Biochemist: The target is a response regulator, with this sequence: MMEKHILIIEDDADIKDVLTAILSEEGYQITAILEADDIIKTVFEIKPDIIITDYILHGINGGEYCSQIKNHAETSHLPVIILSGYGKVLESLGHYGADMIINKPFENEELCNNVASLLNGQSAAMGKQ

The starting minibinder has this sequence: SEQERLQSRLARAVAKIRRKERPTADEVRTAIEILLELGALGDDGAIDSTLRVLKERAGAPLRDAFARVTRVPDEDADEALRDLRRRMARALA

Predicted starting complex, target first:
């Protein structure tokens, strides 16, 4: 099975390191960044299979990253997970087209299972051609 | 600390709303989420002042956000969310 690549956007270095460690242990290739000046350019450069972003970031919020990814024809197919401390509120406010919102705090297994589920769904969709 | 990080992010979010000609619904939603996360840590000190700015600068998006957060069922609403909803209702009255 080919190794999948995860782009993580998290501006807390400790949380970024924790997320990287959890997902690397599952065998994923990880690129973890604090912010992206141009998220679409970043996605083209990194070519991730899935994006995980925190909602509340120092600069632009992760929902704006998600909306841009989903509104760009060449990136709209990419799964996006938003991490939020108030996931049900964020869902009610509008979830930016995200494939999933994960409520913090979450268990490592919850994160890993959800990532695997979205990556498997993407592979199945491509296999239907 | 997490509280200090959230306070800094709130200040940045509010500053953006003050300076923009037409603050967006996304900017209002960001401020609301930060107020909730601060409230969950026991810090409700910025709620009323932030809602005042939102009402002045982004009244229609604030009313929309209020309608949406009231749809969260009571069993899913912690005290921070219930307190915020009460304060939003007063600010919008």
């Amino acid at each position: 099975m080919m190794e999948k690549h995860i782009l993580i956007i998290e501006d807390d270095a400790d949380i970024k390191d924790v997320l990287t460690a959890i997902l690397s242990e599952e065998g994923y290739q990880i690129t973890a960044i604090l912010e992206a000046d141009d998220i679409i350019k970043t996605v083209f450069e990194i070519k991730p299979d899935i994006i995980i972003t925190d909602y509340i970031l120092h600069g632009i919020n992760g929902g704006e990253y998600c909306s841009q990814i989903k509104n760009h024809a060449e990136t709209s197919h990419l799964p996006v997970i938003i991490l939020s401390g108030y996931g049900k509120v964020l869902e009610s406010l509008g979830h930016y087209g995200a494939d999933m919102i994960i409520n913090k705090p979450f268990e490592n297994e919850e994160l890993c299972n959800n990532v695997a589920s979205l990556l498997n769904g993407q592979s199945a969709a491509m296999g239907k051609q | 600390s997490e509280q200090e990080r959230l306070q800094s992010r709130l200040a940045r979010a509010v500053a953006k709303i003050r300076r923009k000609e037409r603050p967006t619904a996304d900017e209002v939603r960001t401020a609301i989420e930060i107020l909730l996360e601060l409230g969950a840590l026991g810090d409700d000190g910025a709620i009323d002042s932030t809602l005042r700015v939102l009402k002045e600068r982004a009244g229609a998006p604030l009313r929309d956000a209020f309608a949406r957060v009231t749809r969260v069922p009571d069993e899913d609403a912690d005290e921070a969310l219930r307190d915020l909803r009460r304060r939003m209702a007063r600010a919008l009255a």

Structural biologist: The structures, and whether each change helps or hurts binding, are computed predictions that no measurement has confirmed.

Biochemist: With the starting design as the reference, how does Ala65→Val in the binder's helix 4 fare?

Structural biologist: It is strongly disfavored by the calculation. Ala65 only grazes the target's Leu93, and with valine the binder cannot be placed reliably on the target. A branched side chain may not fit here, but there are no dependable contacts to check that against.

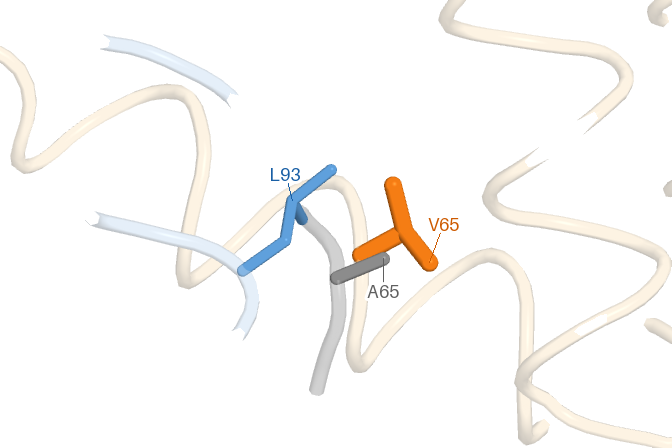
Ala65→Val near the target's Leu93, with the old side chain gray, the new one orange and target residues blue. The close-ups each come from a single predicted structure, whose polar contacts are dashed; the text follows the consensus of the predictions, so the two can differ.

Biochemist: What about Arg12→Glu, in helix 1?

Structural biologist: The calculation favors it, and it becomes the reference. Either side chain lies against the target's His58 and hydrogen-bonds to it. Elsewhere, the binder's Leu6, Arg9 and Asp26 gain contacts with the target's Ile56, His58 and Asn61, respectively, while its Glu33 loses a bond to the target backbone. Removing a positive charge near Arg9 may help that arginine settle.

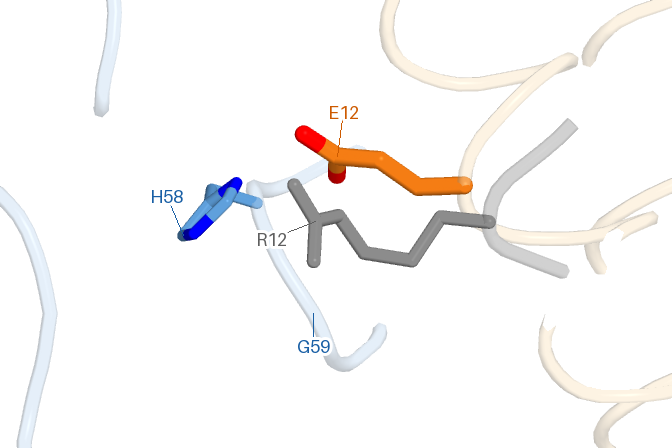
Arg12→Glu beside the target's His58 and Gly59.

Biochemist: And Glu33→Asp, in helix 2?

Structural biologist: This candidate is disfavored. Glu33 rests against the target's Tyr55 and Ile56 and hydrogen-bonds to its Ser84. Aspartate touches and bonds to Tyr55 but loses the other two. It keeps the charge with less reach, which probably fills this largely nonpolar site less well.

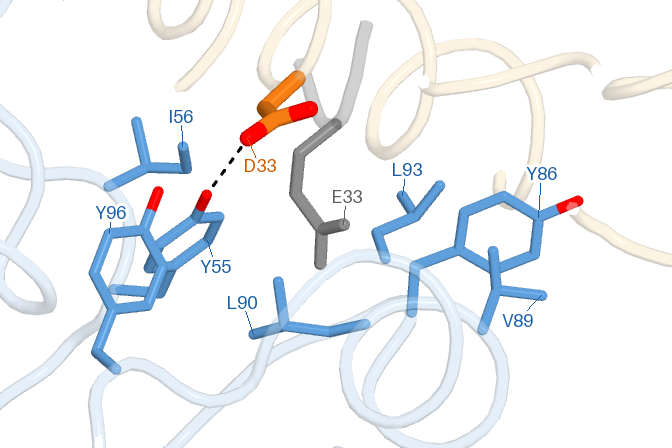
Glu33→Asp among the target's Tyr55, Ile56, Val89, Leu90 and Leu93.

Biochemist: What does Arg71→Ala do in helix 4?

Structural biologist: The calculation disfavors it, so arginine stays. Both residues only brush the target's Ser92, and the contacts do not explain the difference.

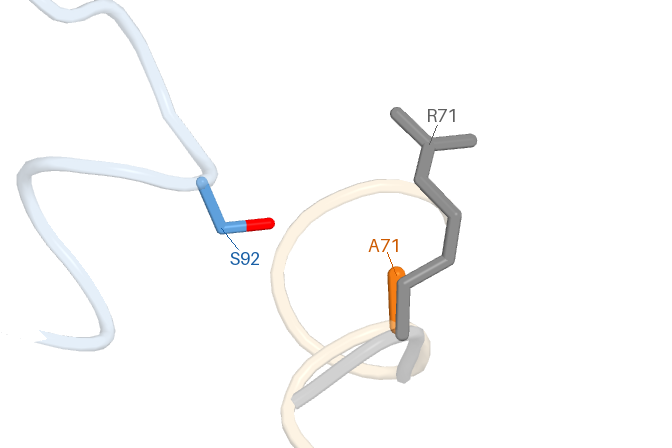
Arg71→Ala near the target's Ser92.

Biochemist: How does Arg9→Gln/Glu12→Asp in helix 1 compare?

Structural biologist: It comes out about level, and the reference stands. At position 9, a salt bridge to the target's Asp11 becomes a hydrogen bond, with packing against its Ile56 and His58 preserved. The shorter acid at 12 still bonds to His58 but no longer lies against it. Gains and losses elsewhere may balance, though the two changes cannot be judged separately.

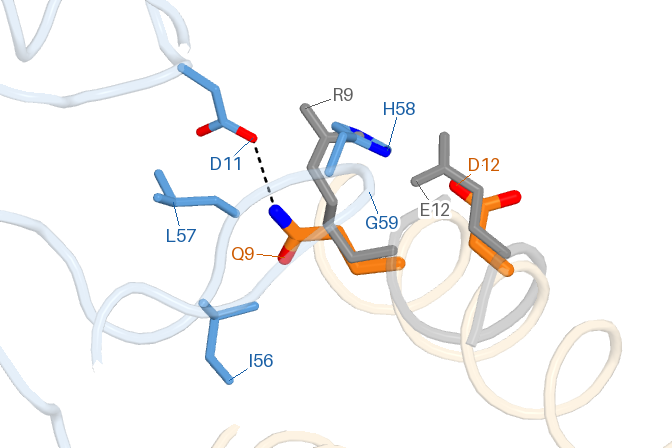
Arg9→Gln/Glu12→Asp with the target's Asp11, Ile56 and His58.

Biochemist: What happens with Glu33→Ile?

Structural biologist: It is strongly favored by the calculation and is carried forward. Isoleucine gives up the hydrogen bond to the target's Ser84, keeps contact with its Tyr55 and Ile56, and adds its Val89, Leu90 and Leu93. These form a hydrophobic patch. Stripping water from a carboxylate is costly, so a nonpolar side chain probably suits this site much better than either acid.

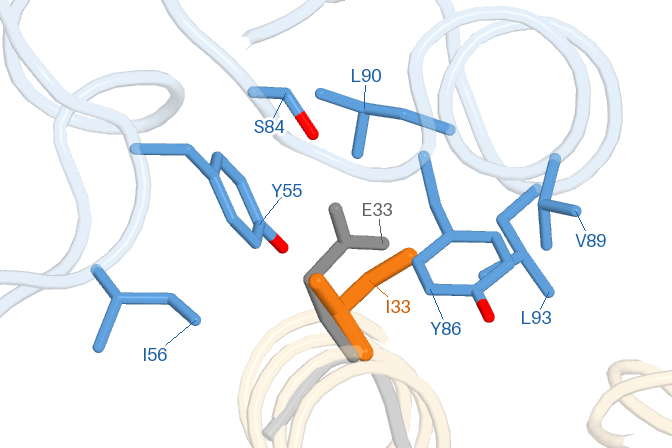
Glu33→Ile among the target's Tyr55, Ile56, Ser84, Val89, Leu90 and Leu93.

Biochemist: And Asp26→Ser/Glu27→Asp, early in helix 2?

Structural biologist: The pair is favored and joins the reference. Asp26 sits near the target's Glu64, another negative charge. Serine hydrogen-bonds to that glutamate while retaining bonds to the target's Asn61 and Tyr96. Position 27 goes from having no lasting contact to placing its own acid near Glu64. Relief of repulsion at 26 is plausible, but the result belongs to both changes together.

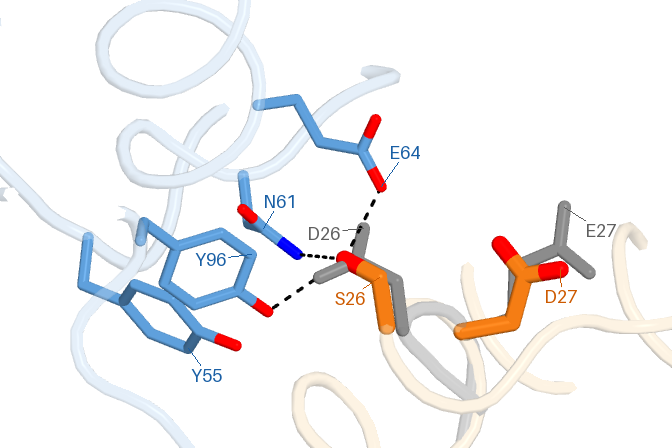
Asp26→Ser/Glu27→Asp with the target's Asn61, Glu64 and Tyr96.

Biochemist: Along the same helix, what about Arg29→His?

Structural biologist: The calculation has no real preference, so Arg29 remains. Arginine bonds to the backbone of the target's Leu93 and leans on both Leu93 and Tyr96. Histidine still touches Leu93 and bonds to Tyr96 instead, apparently an even trade.

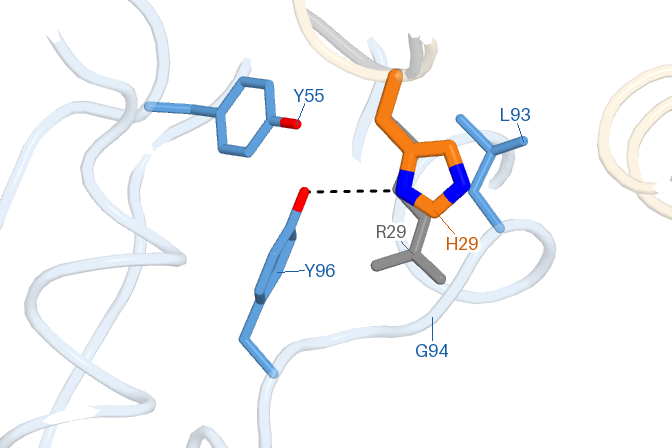
Arg29→His beside the target's Leu93, Gly94 and Tyr96.

Biochemist: How does Ser26→Phe fare?

Structural biologist: It is heavily disfavored. Phenylalanine keeps its backbone bond to the target's Asn61 and presses against the target's Glu64 and Tyr96, but serine's side-chain hydrogen bonds to all three disappear. A bulky ring seems a poor substitute for a small hydroxyl among these polar partners.

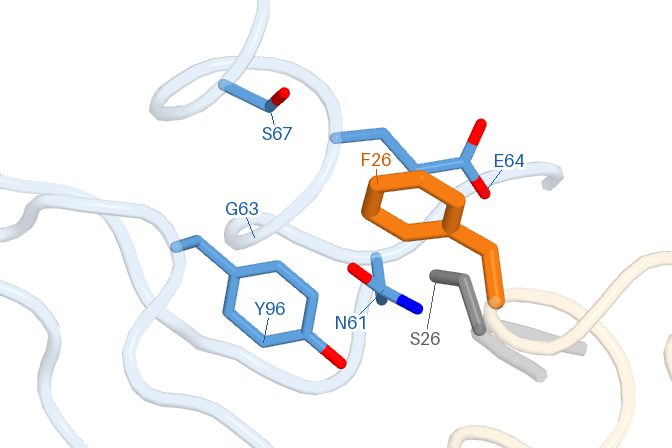
Ser26→Phe with the target's Asn61, Glu64, Ser67 and Tyr96.

Biochemist: What comes of Arg9→Glu/Leu36→Ile, spanning helices 1 and 2?

Structural biologist: The calculation disfavors this candidate by a wide margin. Glu9 finds hydrogen bonds to the target's His58 and Gly59, but puts a negative charge beside its Asp11 in place of a salt bridge. The binder's Arg5 also loses Asp11, and its Glu12 loses bonds to His58 and Gly59. Ile36 still meets the target's Tyr86 and Val89, without leucine's backbone bond to Tyr86. Repulsion is a likely contributor, though neither change is isolated.

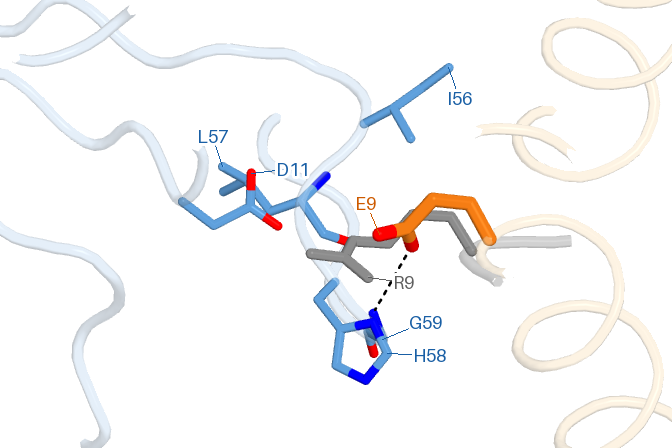
Arg9→Glu with the target's Asp11, Ile56, His58 and Gly59.

Biochemist: And Leu36→Arg?

Structural biologist: That is strongly disfavored too. Leucine covers the target's Tyr86 and Val89, whereas arginine touches only Tyr86 and loses the backbone bond to it. The binder's Ile33 also parts from Val89. Despite some new polar contacts elsewhere, a charge here appears to disrupt the hydrophobic center.

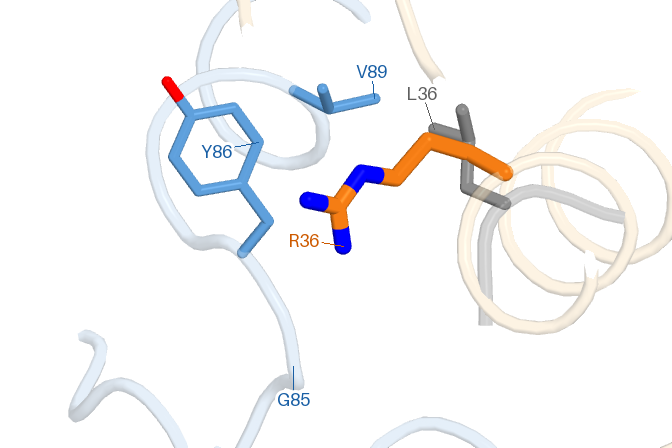
Leu36→Arg beside the target's Gly85, Tyr86 and Val89.

Biochemist: What is the result for Arg29→Ala?

Structural biologist: It is roughly neutral, leaving the reference as it is. Alanine still touches the target's Leu93, though it loses the bond to that residue's backbone and the contact with the target's Tyr96. Together with the histidine candidate, this suggests that arginine's length and charge add little here.

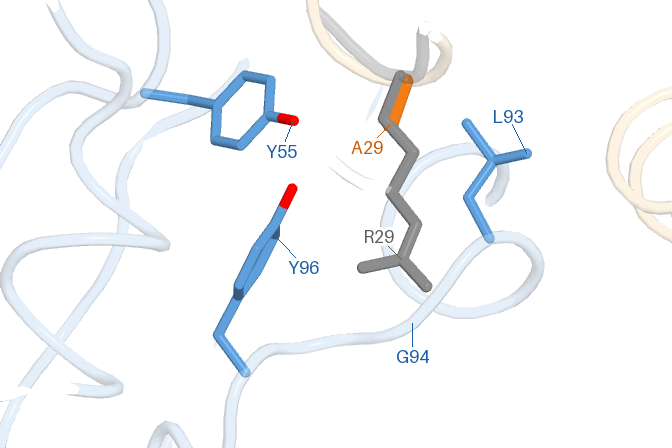
Arg29→Ala near the target's Leu93, Gly94 and Tyr96.

Biochemist: In helix 1, how about Leu6→His?

Structural biologist: It is disfavored by the calculation. Leucine skims the target's Ile56, while histidine holds no consistent contact. The binder's Glu37 also leaves Ile56, and its Arg5 switches from the target's Asp11 to the neighboring Asp12. Leucine may help position the helices around Ile56.

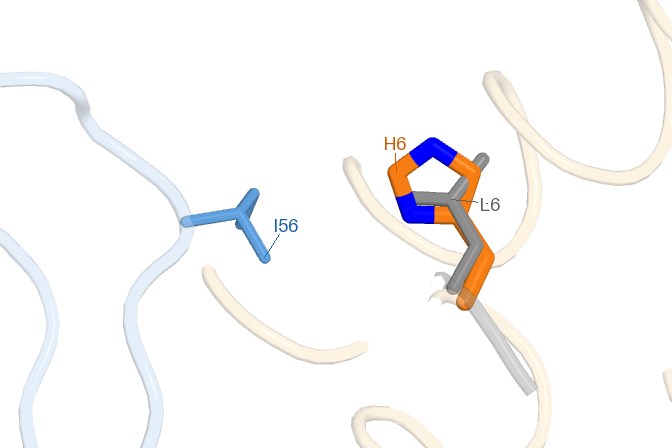
Leu6→His near the target's Ile56.

Biochemist: What does Arg9→Lys do?

Structural biologist: It is neither favored nor disfavored, and arginine is kept. Lysine preserves the salt bridge to the target's Asp11 and packing against its Ile56, bonds to the Ile56 backbone, and touches the target's Leu57 instead of His58. The binder's Arg5 loses its bridge to Asp11. Either long, positive side chain seems to serve at 9.

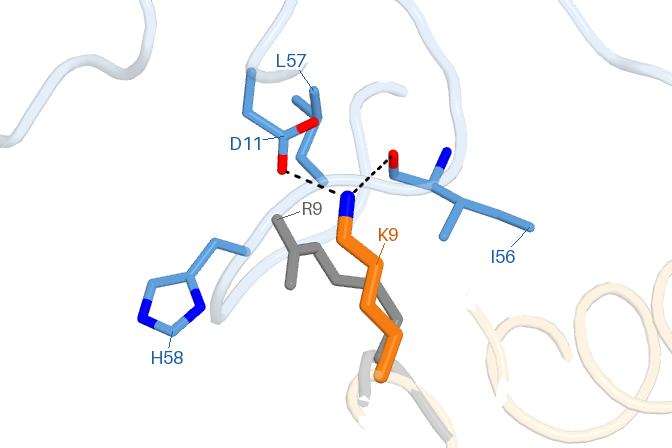
Arg9→Lys with the target's Asp11, Ile56, Leu57 and His58.

Biochemist: How does Arg5→Val/Ser26→Phe compare?

Structural biologist: The calculation strongly disfavors it. In helix 1, valine loses arginine's salt bridge to the target's Asp11 and its bond to the target's Ile56 backbone. Phe26 again trades side-chain hydrogen bonds for packing, now including the target's Ser67. Since Ser26→Phe alone is heavily disfavored, this says little about the cost of valine.

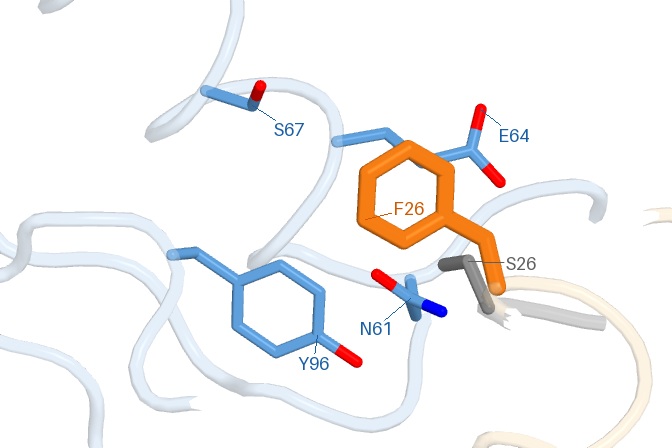
Ser26→Phe among the target's Asn61, Glu64, Ser67 and Tyr96.

Biochemist: And Ile32→Asn, in helix 2?

Structural biologist: This change is disfavored. Isoleucine makes glancing contact with the target's Leu93, and asparagine has no stable partner on the target. The binder's Ser26 also loses its backbone bond to the target's Asn61. Asparagine is more polar and a poorer helix former, so it may weaken the support for this helix.

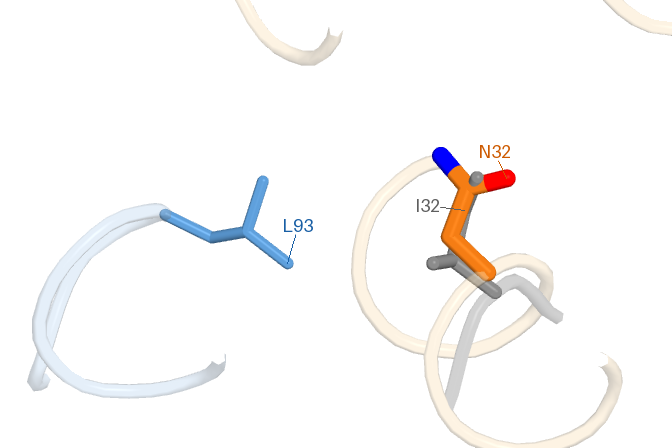
Ile32→Asn near the target's Leu93.

Biochemist: Which candidate ranks highest overall?

Structural biologist: The one carrying Arg12→Glu/Asp26→Ser/Glu27→Asp/Glu33→Ile. The calculation strongly favors it over the start, and its interface is predicted with confidence.

Its sequence is: SEQERLQSRLAEAVAKIRRKERPTASDVRTAIIILLELGALGDDGAIDSTLRVLKERAGAPLRDAFARVTRVPDEDADEALRDLRRRMARALA

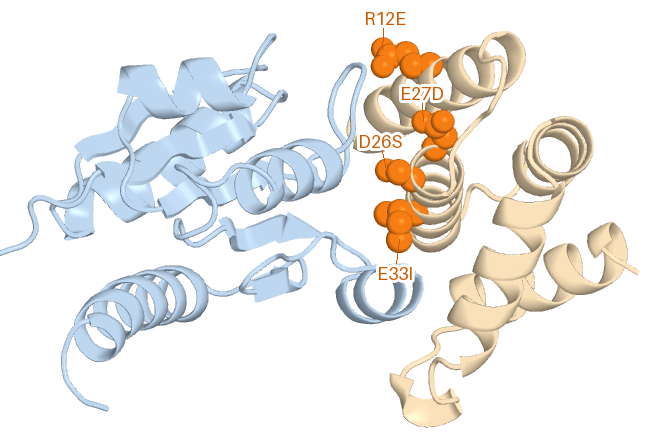
The whole final complex, with the target pale blue, the binder pale orange and the side chains that differ from the start as orange spheres.

Biochemist: What does this target want from a binder?

Structural biologist: The predictions favor a nonpolar center on helix 2, with Ile33 against the target's Tyr55, Ile56, Val89, Leu90 and Leu93, and the binder's Leu36 covering the target's Tyr86 and Val89.

Around that center, they favor matched polar groups. Binder position 9 takes arginine or lysine opposite the target's Asp11, with glutamine tolerated alongside aspartate at 12. Glutamate is preferred to arginine at 12, beside the target's His58. A small serine at 26, favored together with aspartate at 27, bonds to the target's Asn61, Glu64 and Tyr96. Binder position 29 is permissive, accepting histidine or alanine.

The predictions argue against acids at 33, arginine at 36, a bulky ring at 26 and probably an acid at 9. They also favor keeping the binder's Leu6, Ile32, Ala65 and Arg71, so a residue that hardly meets the target is not necessarily free to change.